The target was the DNA breaking-rejoining protein from Pseudooceanicola nanhaiensis.

Target sequence: MPKPLRHILAPLCLAAAIATPAAAHQPGDLRIELDPVAGTATIESSLTGHATADYHFGGRSGQTMSADVAVIAGEGPVFFDVLPPGSDYEAMFVGRTQGRAGRMSLAESGDYTLRLYLWGDAREGGRTVGYRLRVALD

Starting nanobody (VHH): EVQLQESGGGLVQAGGSLRLSCAASGSTSRIYIMGWYRQAPGKQREVVAVIDFLGNTAYVDSVKGRFTISRDNAKNTVYLQMNSLKPEDTAVYYCNVEFQRPGGREEWGKGTLVTVSS

All structures and binding effects here are computed predictions, not measurements.

The first design made the edit Y32M in the binder's CDR1, where the tyrosine hydrogen-bonded to target D81. It scored below its parent, the starting nanobody, and the model could not place it reliably on the target. Methionine has no hydroxyl to offer a carboxylate, so losing that bond was a likely cause.

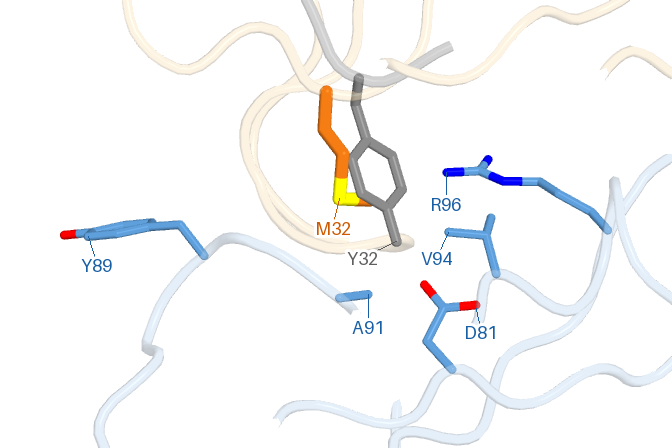
Y32M near target D81, Y89 and V94, with the old side chain gray, the new one orange and target residues blue. Here and below, any dashes link polar atoms that lie close in one sampled model; the description keeps to bonds found in a majority of the models.

L54F+P102L changed a CDR2 leucine that grazed target A91 and M92, and a CDR3 proline that rested against target Y117. Computed binding went down, with no dependable pose. Phenylalanine may have been too bulky, or the loop may have needed proline's rigidity, but the two effects could not be separated.

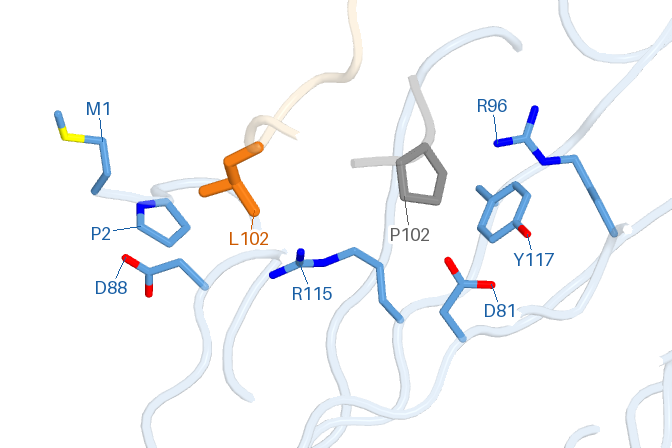
P102L laid onto the parent's pose, with target R115 and Y117.

E98W+G103A altered CDR3, where E98 formed a salt bridge with target R96 and G103 lightly touched target R123. This design was expected to be a much weaker binder, and its placement was uncertain. Swapping an arginine's acidic partner for a large neutral ring was a plausible cost, though losing glycine's flexibility could also have mattered.

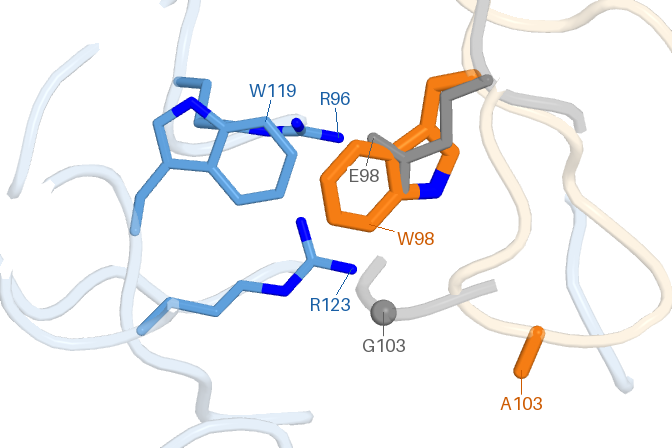
E98W+G103A laid onto the parent's pose, with target R96, W119 and R123.

F53Y+E98M combined another replacement of the glutamate facing target R96 with an edit to the CDR2 ring that lay against target E90 and A91. The pair was computed to be unfavorable, and no clear binding mode emerged. Both designs lacking E98 had lost ground, which suggested that its charge mattered, although each carried a second edit.

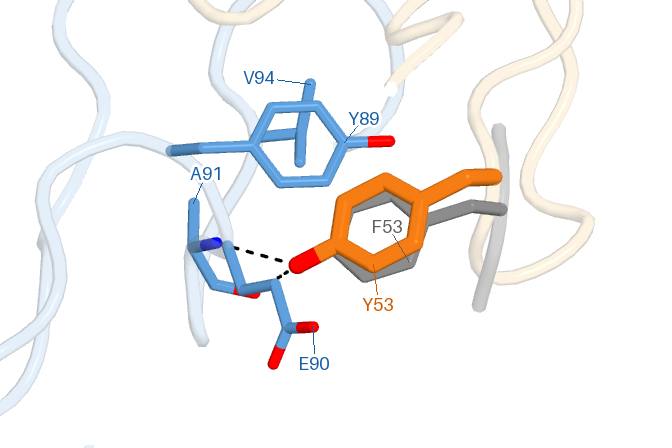
F53Y beside target Y89, E90, A91 and V94.

R30V replaced a CDR1 arginine that leaned on target Y89 and made a salt bridge with target E90. Computed binding was essentially unchanged, and the parent was kept. Valine retained the contact with target Y89, while binder P102 gained one with target R115. The salt bridge was apparently dispensable, or its loss was offset.

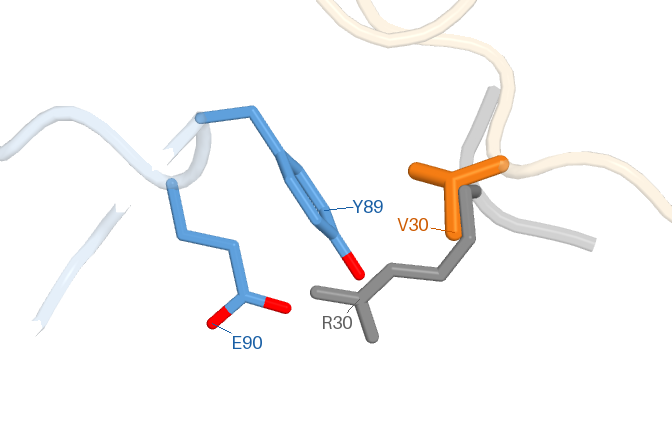
R30V beside target Y89 and E90.

Y32F+R101K edited the tyrosine bonded to target D81 and a CDR3 arginine that sat against target R115 despite their like charges. By the model, this design was less likely to bind, and it had no trustworthy pose. Lysine kept the positive charge, so the missing hydroxyl was the more obvious suspect, though this pair could not establish that.

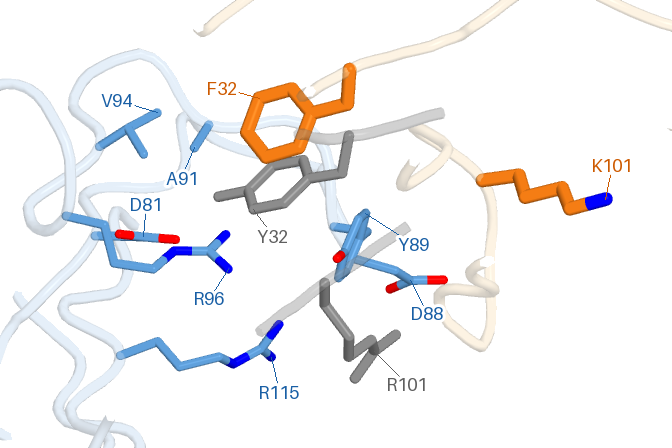
Y32F+R101K with target D81, Y89 and R115.

Y32R+I33V changed neighbors in CDR1: the hydrogen-bond partner of target D81 and an isoleucine in contact with target R96. It scored far below the parent and could not be positioned with confidence. Arginine might seem a good match for an aspartate, but it differs from tyrosine in shape and may have been repelled by target R96. The smaller valine could also have cost some packing.

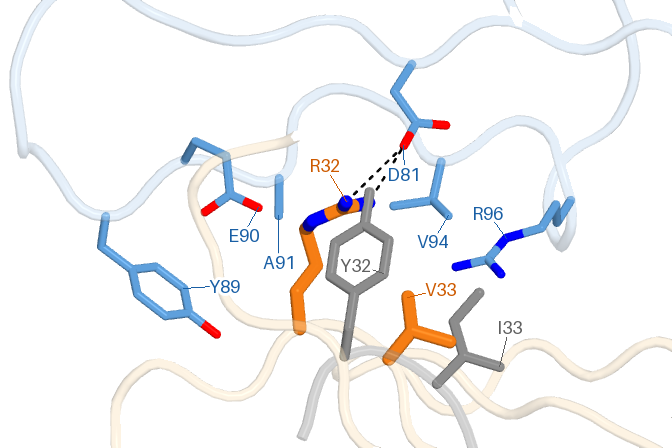
Y32R+I33V with target D81, V94 and R96.

I33L+R105K paired a different replacement of the isoleucine against target R96 with an edit at a CDR3 position that had no lasting target contact. Computed binding went up, and this design became the parent. L33 still lay against target R96 and K105 still made no steady contact, but binder E98 and E106 both gained salt bridges to target R123. A subtle repositioning of CDR3 could explain this, though neither edit could be credited alone.

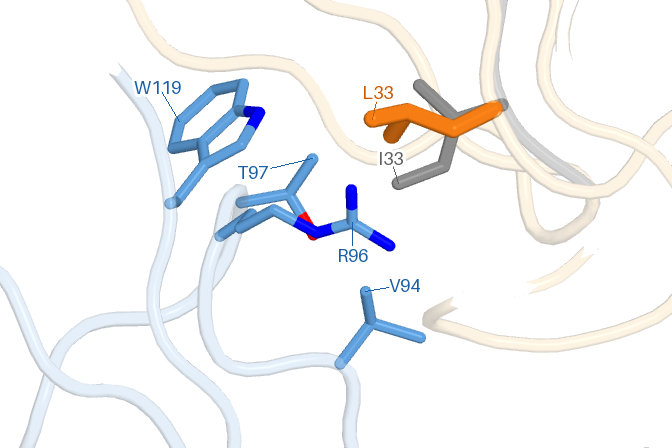
I33L among target V94, R96, T97 and W119.

D52A shortened a CDR2 aspartate that nestled against target V94 and T97 and hydrogen-bonded to the latter. The edit was computed to be strongly unfavorable, leaving no reliable pose. Alanine's side chain cannot accept a hydrogen bond, so the binder probably lost an anchor on this helical part of the target.

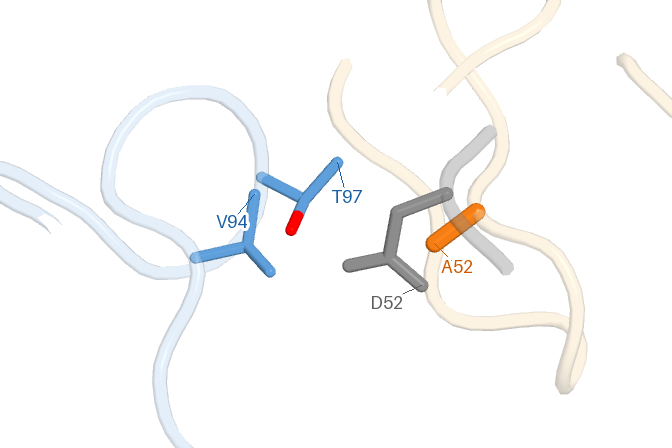
D52A laid onto the parent's pose, with target V94 and T97.

Y32F, now on its own, removed just the hydroxyl that bonded to target D81. Computed binding fell sharply. The phenylalanine settled against target A91 and V94, and binder E106 lost its salt bridge to target R123. Nonpolar contact apparently could not replace the hydrogen bond, a reading consistent with every replacement tried at position 32.

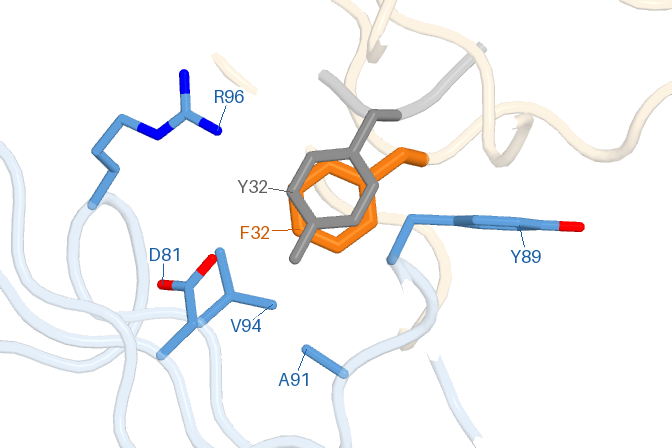
Y32F with target D81, A91 and V94.

L33A trimmed the leucine lying against target R96 to a methyl group. The design was expected to be a far weaker binder, and the model found no convincing placement. Arginine's long aliphatic stem offers a packing surface, which alanine was probably too short to reach.

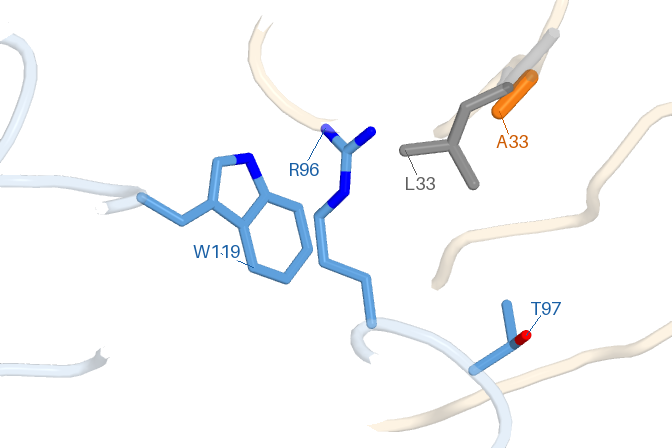
L33A laid onto the parent's pose, with target R96, T97 and W119.

L33P put proline in place of the same leucine against target R96. It scored far below the parent. Proline only brushed that arginine, and the binder shifted: its Y37 gained a hydrogen bond to target R123 and its R101 a salt bridge to target D88. Meanwhile, binder Y32 lost its bond to target D81, and binder N56 lost both its bond and its packing with target Q98. Reduced packing and a constrained backbone likely displaced contacts worth more than the new ones.

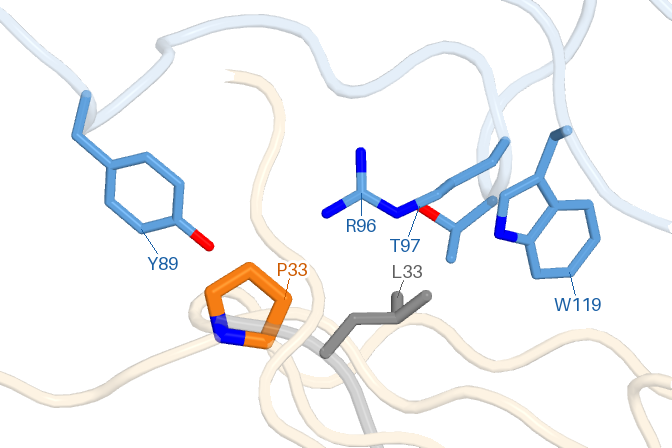
L33P with target Y89, R96, T97 and W119.

I51M changed a CDR2 residue with no persistent target contact. By the model, the result was more likely to bind, and it became the parent. Methionine made only glancing contact with target T97, so the contacts did not explain the gain.

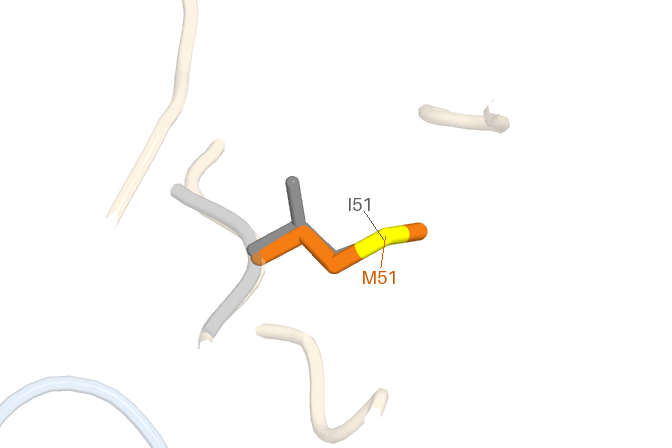
I51M, with no target residue close enough to be drawn.

D52E+L54I lengthened the aspartate held against target V94 and T97 and reshaped a leucine that, in this parent, rested on target M92. Computed binding dropped steeply, and the pose was uncertain. Both edits preserved chemical character, which pointed to a problem of fit at one or both sites.

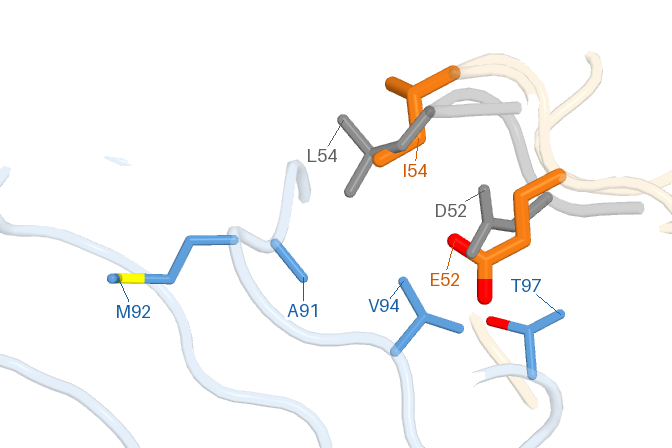
D52E+L54I laid onto the parent's pose, with target M92, V94 and T97.

D52E alone added one methylene to the side chain bonded to target T97. It was computed to be highly unfavorable, again without a dependable pose, so L54I was not needed for a large loss. Taken with D52A, this suggested that the site needed a hydrogen-bond acceptor at aspartate's reach, and that charge alone was insufficient.

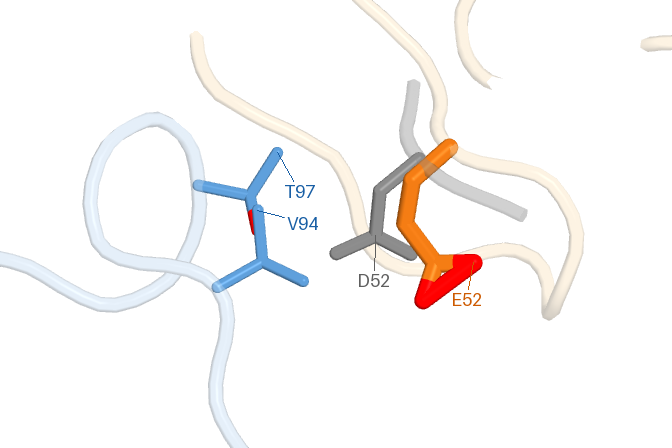
D52E laid onto the parent's pose, with target V94 and T97.

L54K replaced the leucine resting on target M92. The design was expected to be a stronger binder, and the edit was kept. Lysine hydrogen-bonded to target Q98 and to the backbone of target A91 and M92, while binder N56 lost its contacts with target Q98. Binder R30 moved its salt bridge from target E90 to D88 and picked up packing against target Y89, which also gained a hydrogen bond from the backbone of binder I31. Lysine's flexible chain and amino group probably suited polar groups that leucine could not satisfy.

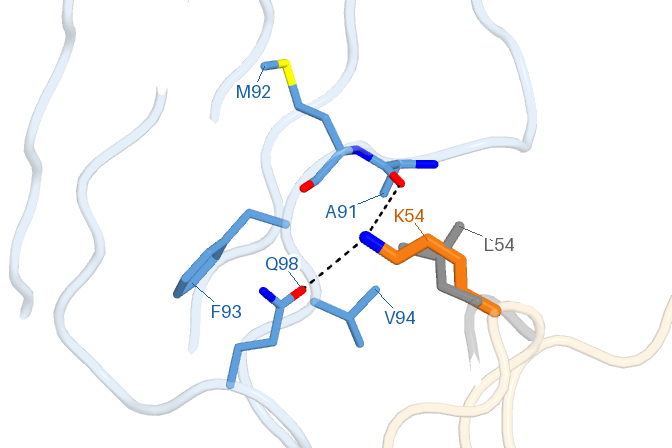
L54K with target A91, M92 and Q98.

The best design overall carried I33L+I51M+L54K+R105K and scored far above the starting nanobody, with a confidently predicted interface.

Final sequence: EVQLQESGGGLVQAGGSLRLSCAASGSTSRIYLMGWYRQAPGKQREVVAVMDFKGNTAYVDSVKGRFTISRDNAKNTVYLQMNSLKPEDTAVYYCNVEFQRPGGKEEWGKGTLVTVSS

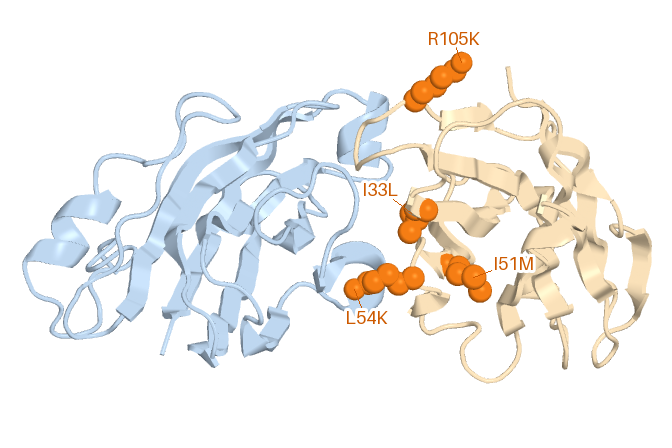
The final complex, with the target pale blue, the binder pale orange and side chains that differ from the start as orange spheres.

Against this target, the predictions favored two precisely placed polar side chains: tyrosine at binder position 32 for target D81, and aspartate at 52 for target T97. They also favored a substantial aliphatic residue such as leucine at 33, against target R96 and W119, and lysine at 54, donating hydrogen bonds to the target backbone and Q98. Methionine at 51 helped for unclear reasons. Glutamate at 98, paired with target R96 and R123, looked worth keeping, though it was only ever changed alongside another edit.

In the final model, binder F53 and P102 added packing, and binder Y37, V47 and V50 gathered around target W119, but none was tested alone. Binder position 30 tolerated valine in the starting design. The predictions argued against removing the hydroxyl at 32, shortening or lengthening the aspartate at 52, and putting alanine or proline at 33. Even conservative edits were computed to be costly when they disturbed the hydrogen-bond partners of target D81 and T97.